# Mutating a nanobody against an ABM domain-containing protein

The surface covered by this nanobody spanned helices, strands and a loop on an ABM domain-containing protein from the Terrabacteria group. The helices displayed aromatic rings among charged side chains, the strands offered mostly small or polar residues, and the loop carried alanines, a threonine and a histidine.

Target sequence: MIVVRRTYVPNPGTGGSLLALVRQASEEMASAGFGKPRILRTAFGDHGTLITEQPWDSLADYDASRERVRATSAITQVFEQIYPLLAATHNTEVLIEVE

Starting nanobody: EVQLVESGGGLVQAGGSLRLFCAASGFTVSFAGMAWLRQAPGKRREWVADINDDGYTFYADSVKDRFTISRDNAKNTVSLQMNSLKPEDTAIYFCARGSQFVPIAERDNDPYYEYWGQGTQVTVSS

The predicted pose of the binder on its target:
């Protein structure tokens, strides 16, 4: 199993709006059958930084899903609203679960 | 070893089109942020477009609606379709891989790109 972690850094004053949109994106992912990401805030460090973690059965399943997710207009429309709120491009980490 | 190799540059008349290609090796383009930048003679390098690992695309205002960045995961390539070309689009075009957390206001800033191709010349005549 793998976990795809995304980290978002909002522009000043946009943290509440970013959280609302990330929650909406999470629901649209679940409605489209991709599973629901966890949403985390930092306990330490920069206030407003948001992290999502989404499990996938394999790297191949994640890779195969990328076109289908991008083609899902309900998801795409939410992300188009997320990107203008960011101060920097997001970080993506692909993590392998260790037993 | 990471390598980026651009192709598709050339001479074209104003109003014409070109398609640039960037062949990547040593990494998978679909897991990275990939960008096109350009440098005209006597000018600073300028960000043109990028595509993030999720496939979302972003464009400089000067090229929006004329240029399209895309990615072919099977061929491990990134391309730039350039339509309605103008003489001011004349430049060397570079493919680059962005680091994580590139500040939006700093997309022109060379240190935020880890790897660069050698560039391909595009010349737009009037």
């Amino acid at each position: 199993m793998i976990v795809v972690r995304r980290t978002y850094v909002p522009n000043p004053g946009t943290g509440g709006s970013l959280l609302a949109l990330v929650r909406q994106a999470s629901e649209e992912m679940a409605s489209a059958g991709f599973g629901k990401p966890r949403i985390l805030r930092t306990a330490f460090g920069d206030h407003g930084t948001l992290i999502t973690e989404q499990p996938w059965d394999s790297l191949a399943d994640y890779d195969a899903s990328r076109e289908r997710v991008r083609a899902t207009s309900a998801i795409t429309q939410v992300f188009e609203q997320i990107y203008p709120l960011l101060a920097a491009t997001h970080n993506t980490e692909v993590l392998i679960e260790v037993e | 070893e990471v390598q980026l190799v651009e192709s598709g540059g050339g001479l074209v008349q104003a109003g014409g089109s070109l398609r640039l290609f960037c062949a990547a090796s040593g990494f998978t383009v679909s897991f990275a942020g990939m960008a096109w930048l350009r440098q005209a003679p006597g000018k600073r390098r300028e960000w043109v477009a990028d595509i993030n690992d999720d496939g979302y695309t972003f464009y400089a205002d000067s090229v929006k609606d004329r240029f399209t960045i895309s990615r072919d995961n099977a061929k491990n390539t990134v391309s730039l379709q350039m339509n309605s070309l103008k003489p001011e689009d004349t430049a060397i075009y570079f493919c680059a891989r962005g680091s994580q957390f590139v500040p939006i206001a700093e997309r022109d800033n060379d240190p935020y790109y880890e790897y660069w191709g050698q560039g391909t010349q595009v010349t737009v005549s009037s």

Every structure and every effect on binding described here came from computation, with nothing measured at the bench. Residues are numbered sequentially along each chain, without an antibody numbering scheme.

In the starting model, the binder's CDR1 loop lay against a target helix, CDR2 reached both helices and strands, and CDR3 followed the target's loop and nearby strands. Each design added a mutation to the current lead, the best sequence up to that point, and was compared with it.

## Design 1: Gln100Lys

The predicted effect of Gln100Lys was to improve binding over the starting nanobody. In CDR3, the glutamine had rested against target Asn91 and hydrogen-bonded to the backbone of target Thr92. Lysine stayed against Asn91 but gave up the hydrogen bond, so the contacts did not explain the gain. This design became the current lead.

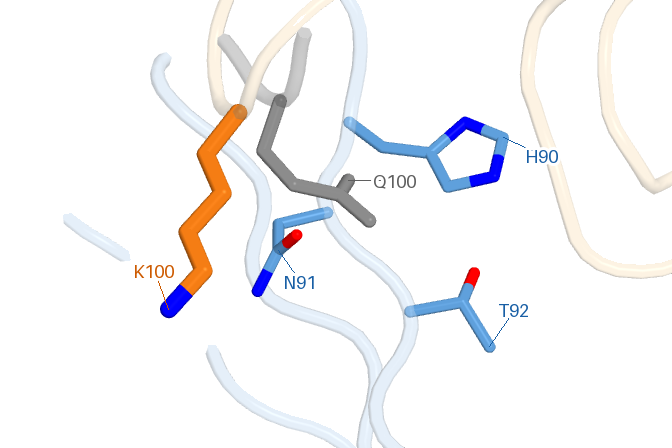
Gln100Lys, with the old side chain in gray, the new one in orange, and target His90, Asn91 and Thr92 in blue. Dashes in these pictures mark polar contacts in a single prediction; the discussion ignores those that don't recur across predictions.

## Design 2: Asp53Ser

Asp53Ser was expected to weaken the complex greatly. In the current lead, this CDR2 aspartate formed a salt bridge with target Arg6 and hydrogen bonds to target His90 and Thr92. Serine kept only the bond to Thr92, although binder Asp54 picked up one to His90. A short, neutral hydroxyl was probably a poor substitute for a carboxylate beside an arginine. The lead kept Asp53.

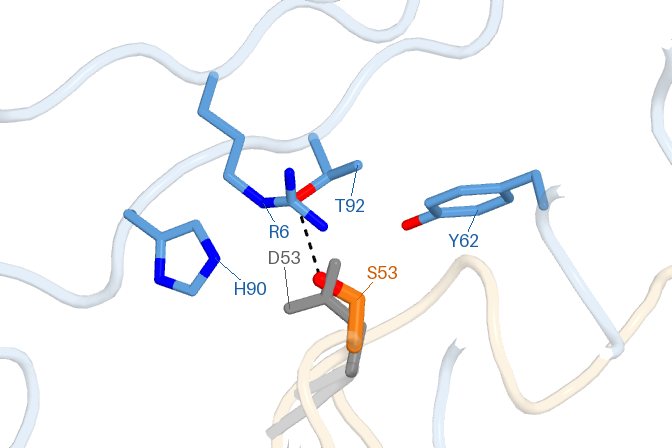
Asp53Ser beside target Arg6, Tyr62, His90 and Thr92.

## Design 3: Lys100Pro

The Lys100Pro variant bound far worse, according to the prediction. Lysine had leaned on target Asn91, but with proline the nanobody could not be placed reliably on the target. Proline restricts the backbone and lacks an amide hydrogen, so it may have disrupted a CDR3 shape that both glutamine and lysine allowed. Lys100 stayed.

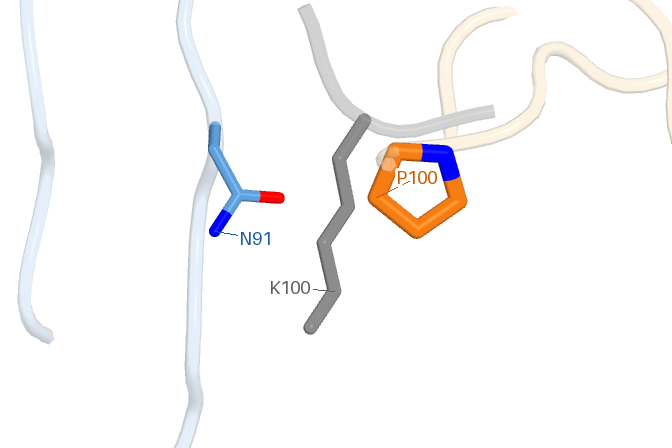
Lys100Pro laid onto the earlier design's pose, next to target Asn91.

## Design 4: Pro103Ala

What Pro103Ala did to predicted binding was reduce it sharply. This CDR3 proline only grazed target Ala87 and Ala88, yet the alanine variant had no trustworthy binding arrangement. The ring may have served to position its binder neighbors, Val102 and Ile104, whose backbones hydrogen-bonded to the target's loop. The mutation was dropped.

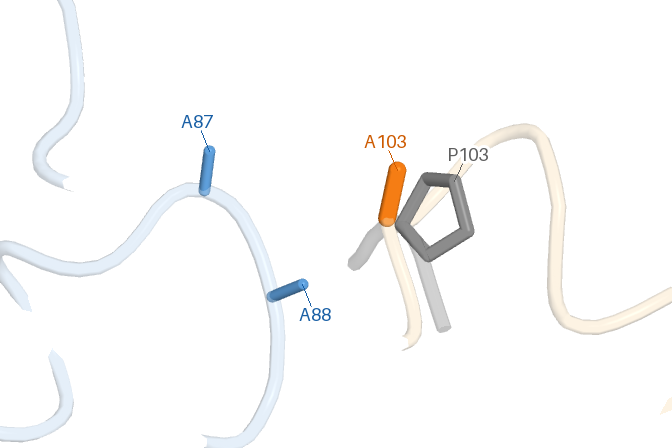
Pro103Ala near target Ala87 and Ala88.

## Design 5: Phe31Lys

Phe31Lys was predicted to leave the complex much weaker. The CDR1 phenylalanine had nestled against Leu59, Tyr62 and Asp63 on a target helix, and no dependable model of the complex emerged with lysine. Although lysine could in principle pair with Asp63, the leucine and tyrosine probably suited a broad, nonpolar ring better than a flexible, charged chain. Phe31 remained.

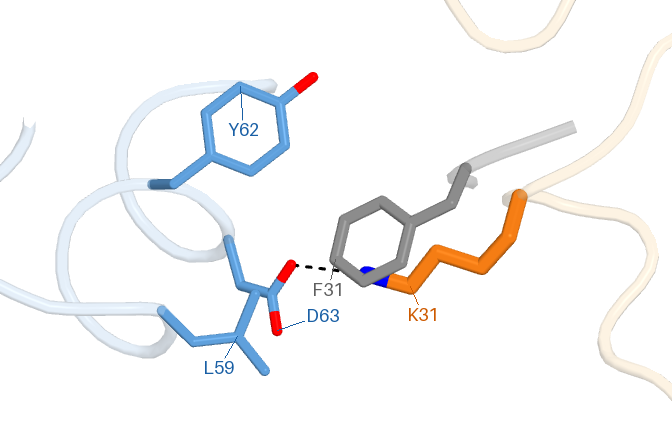
Phe31Lys with target Leu59, Tyr62 and Asp63.

## Design 6: Asp53Phe

The Asp53Phe variant was computed to bind worse than the current lead. Phenylalanine traded the aspartate's salt bridge to target Arg6 and hydrogen bonds to His90 and Thr92 for packing against target Tyr62, Thr92 and Val94. That packing may explain why the penalty was milder than with serine, but it apparently could not replace the polar interactions. The lead was unchanged.

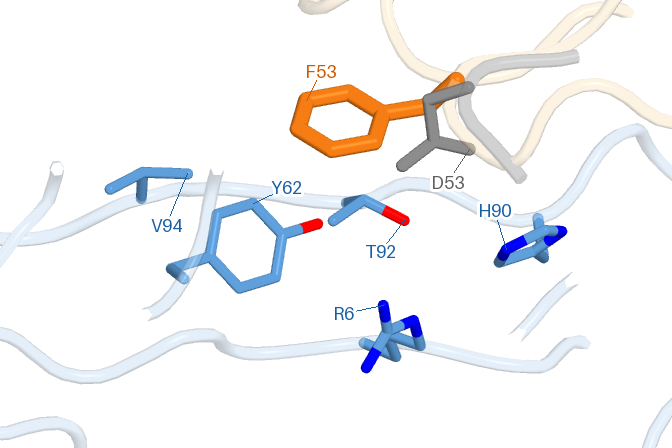
Asp53Phe among target Arg6, Tyr62, His90, Thr92 and Val94.

## Design 7: Asn52Thr

The modelled effect of Asn52Thr was a large drop in binding. In CDR2, the asparagine hydrogen-bonded to target Tyr83 and touched target His90, while threonine retained only the His90 contact. Binder Asp54 also lost its salt bridges to target Arg6 and Arg66, suggesting that the shorter, branched side chain unsettled the surrounding loop. Asn52 was retained.

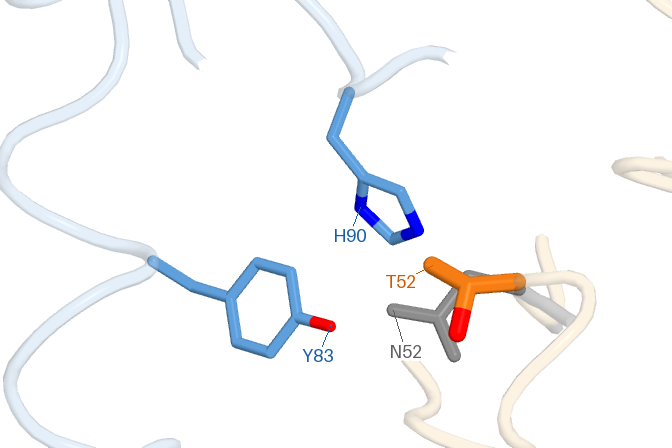
Asn52Thr beside target Tyr83 and His90.

## Design 8: Asp53Asn

Asp53Asn was expected to weaken the complex severely. Asparagine preserved the hydrogen bonds to target His90 and Thr92 but lost the salt bridge with Arg6. Elsewhere, binder Ser30 and Phe31 lost contact with target Asp63, and binder Asp54 switched a hydrogen bond from target Tyr83 to His90.

Asparagine is close to aspartate in shape but carries no charge. Together with the serine and phenylalanine results, this pointed to negative charge as the valuable feature at position 53, and the aspartate stayed.

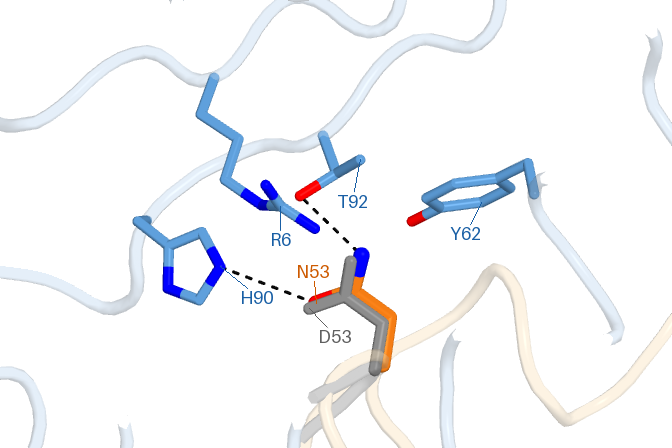
Asp53Asn with target Arg6, Tyr62, His90 and Thr92.

## Design 9: Gly98Gln

The Gly98Gln variant bound the target better, by the prediction. Neither residue at this CDR3 position made a lasting contact with the target, and hydrogen bonds from binder Ser30 to target Asp63 and from binder Asp54 to target Tyr83 disappeared. The contacts therefore offered no explanation, though replacing a flexible glycine might have steadied the loop. Gln98 joined Lys100 in the current lead.

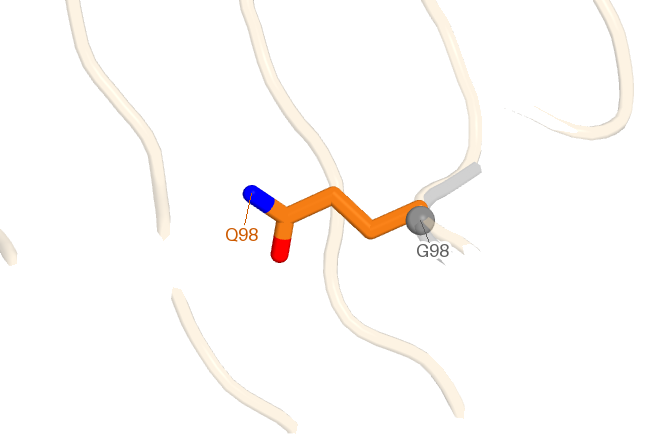
Gly98Gln, with no target residue close enough to be drawn.

## Design 10: Glu114Asp

Glu114Asp did essentially nothing to predicted binding. This CDR3 position had no persistent contact with the target before or after the mutation. Shortening the side chain while keeping its charge plausibly changed little at the interface. The current lead kept Glu114.

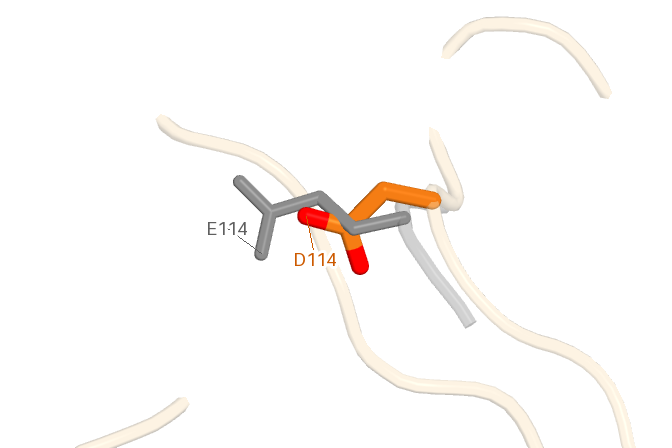
Glu114Asp, with no target residue near enough to show.

## Design 11: Tyr56Thr

Tyr56Thr was predicted to loosen the complex. The CDR2 tyrosine had spread across a helical patch formed by target Arg70, Thr76, Phe79, Glu80 and Tyr83. Threonine reached only Tyr83, touching it and forming a hydrogen bond, while binder Asn52 lost its own bond to that residue. The small side chain seemed unable to make up for the ring's broad coverage, and it was not carried forward.

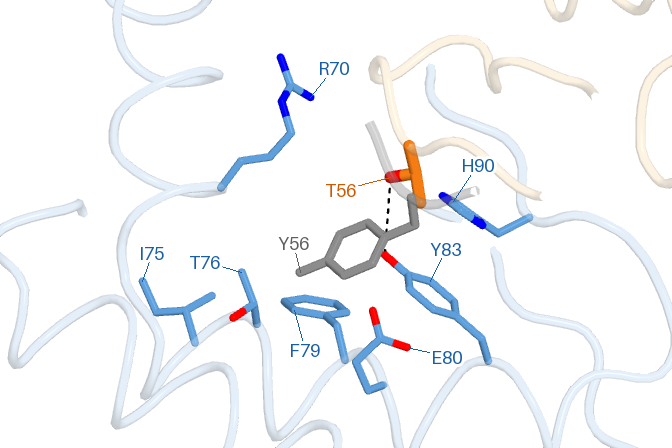
Tyr56Thr among target residues including Arg70, Thr76, Phe79, Glu80 and Tyr83.

## Design 12: Phe58Glu

The Phe58Glu variant bound less well in the calculation. Phenylalanine at this CDR2 position had lain against target Tyr83, whereas glutamate found no stable partner. Binder Asn52 and Asp54 rearranged their contacts with Tyr83, and binder Tyr56 lost touch with target Arg70 and Thr76. The ring probably supplied aromatic packing and helped seat its neighbors as well. The lead kept Phe58.

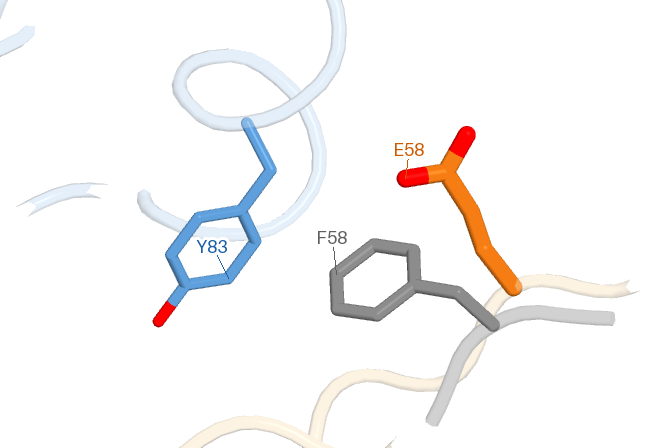
Phe58Glu next to target Tyr83.

## Design 13: Asn52Leu

Relative to the current lead, Asn52Leu reduced predicted binding. Leucine sat against target Thr89 and His90, but its nonpolar side chain could not hydrogen-bond to Tyr83. Binder Asp54 took up a bond to Tyr83 while losing its salt bridge to target Arg66. As with threonine, packing alone appeared insufficient here, and Asn52 remained.

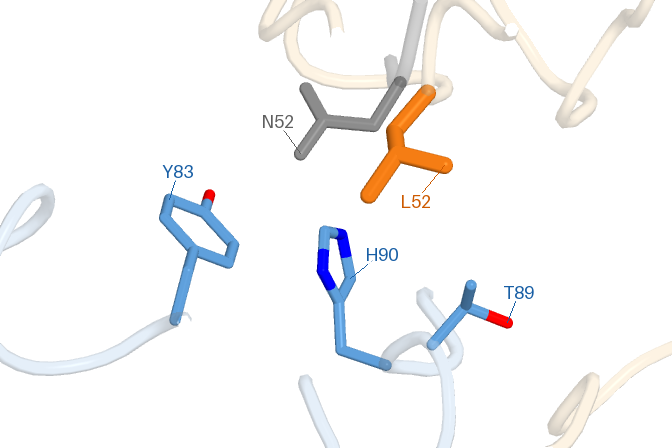
Asn52Leu beside target Tyr83, Thr89 and His90.

## Design 14: Ile104Leu

Ile104Leu was expected to weaken the complex. This CDR3 residue kept its backbone hydrogen bond with target Ala87 and its packing against Ala87 and Ala88, and even added contact with target Thr89. Those contacts did not account for the loss. Isoleucine branches closer to the backbone, which may have suited the loop's local shape. The lead retained it.

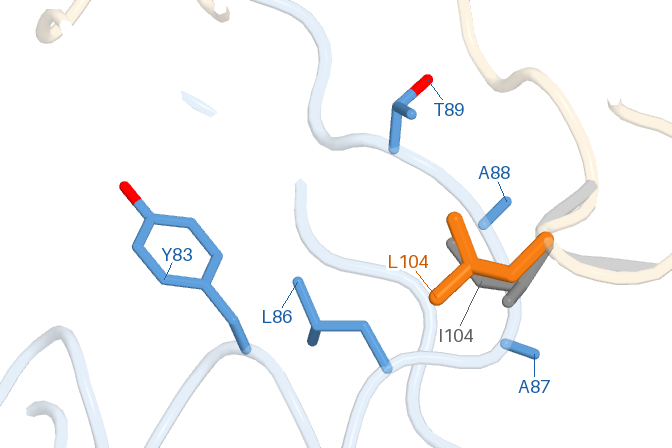
Ile104Leu with target Tyr83, Leu86, Ala87, Ala88 and Thr89.

## Design 15: Tyr56Phe

The Tyr56Phe variant was predicted to bind about as well as the current lead. Phenylalanine covered the same target residues as tyrosine: Arg70, Thr76, Phe79, Glu80 and Tyr83. Set beside the threonine result, this suggested that the aromatic ring did the work and the hydroxyl added little. With no clear gain, Tyr56 stayed.

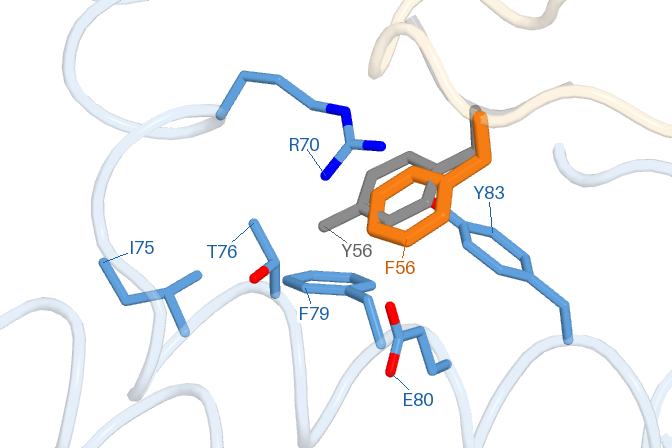
Tyr56Phe with target Arg70, Ile75, Thr76, Phe79, Glu80 and Tyr83.

## Design 16: Asn52Arg

The computed effect of Asn52Arg was a steep fall in binding. Arginine lay against target Thr89 and His90 without the hydrogen bond to Tyr83. Despite some new contacts nearby, binder Asp53 lost its bond to target His90, and binder Asp54 lost its salt bridge to target Arg66.

A long, positive side chain may have been especially disruptive beside those aspartates. Threonine, leucine and arginine all gave up the Tyr83 bond at this position and the neighboring Arg66 bridge, consistent with asparagine helping to organize CDR2. The lead was unchanged.

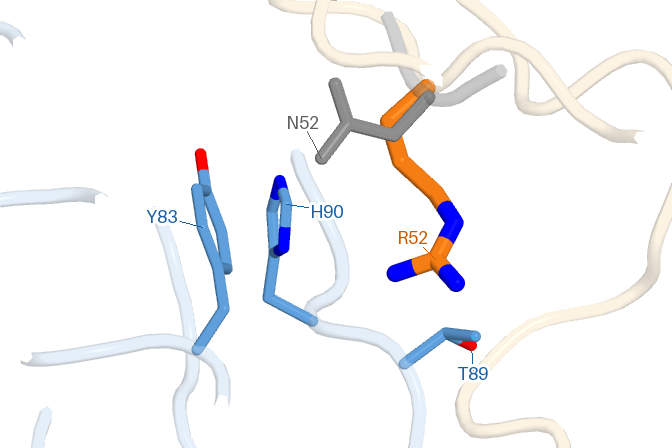
Asn52Arg near target Tyr83, Thr89 and His90.

## Design 17: Ser99Gly

Ser99Gly was expected to strengthen the complex. Neither serine nor glycine at this CDR3 position consistently touched the target, so the contacts left the improvement unexplained. Glycine can adopt backbone angles that other residues resist, which might have eased the loop into its bound shape. This design became the current lead.

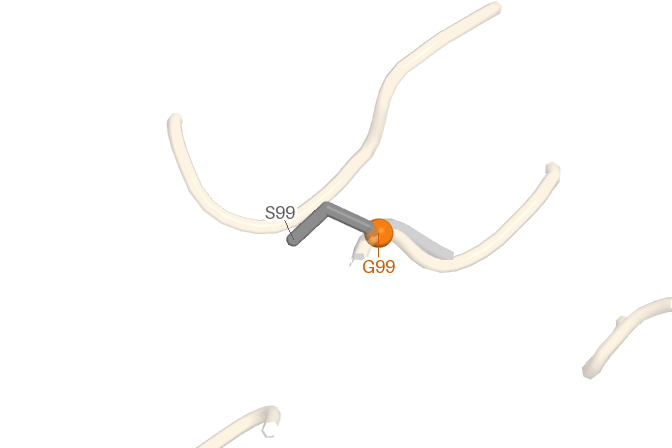
Ser99Gly, with no target residue close enough to appear.

## The best design: Gly98Gln, Ser99Gly and Gln100Lys

Final nanobody: EVQLVESGGGLVQAGGSLRLFCAASGFTVSFAGMAWLRQAPGKRREWVADINDDGYTFYADSVKDRFTISRDNAKNTVSLQMNSLKPEDTAIYFCARQGKFVPIAERDNDPYYEYWGQGTQVTVSS

Design 17 was the best overall, with a confidently modelled interface and far better predicted binding than the starting nanobody. Its mutations sat side by side in CDR3, and each had improved on the lead it was added to. Only Lys100 made steady contact with the target, so an effect on loop shape was a plausible but unproven source of the gain.

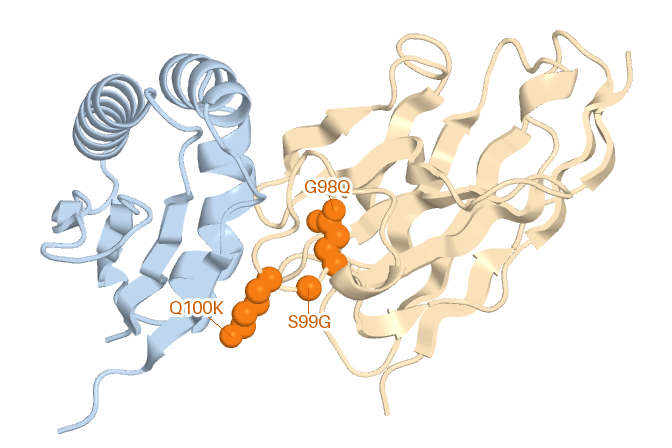
The whole final complex, with the target in pale blue, the binder in pale orange, and the side chains that differ from the start as orange spheres.

## What this target wants from a binder

Against the target's helices, the predictions favored aromatic rings: binder Phe31 on target Leu59 and Tyr62, tyrosine or phenylalanine at binder position 56 on the patch around target Phe79, and binder Phe58 on target Tyr83. Polar CDR2 positions needed specific chemistry, with asparagine at 52 to hydrogen-bond to target Tyr83 and negatively charged aspartate at 53 near target Arg6, His90 and Thr92.

In CDR3, binder Phe101 covered target Thr7, Val9 and Asn91, and binder Val102 paired its backbone with target Thr89, though neither was varied. Around them, the predictions preferred Gln98, Gly99, Lys100, Pro103 and Ile104.

The changes they disfavored were a charged residue in place of the ring at 31 or 58, a small side chain at 56, loss of the charge at 53, replacement of Asn52, and proline at 100. Even modest substitutions along the target's loop, alanine for binder Pro103 or leucine for Ile104, carried a predicted cost.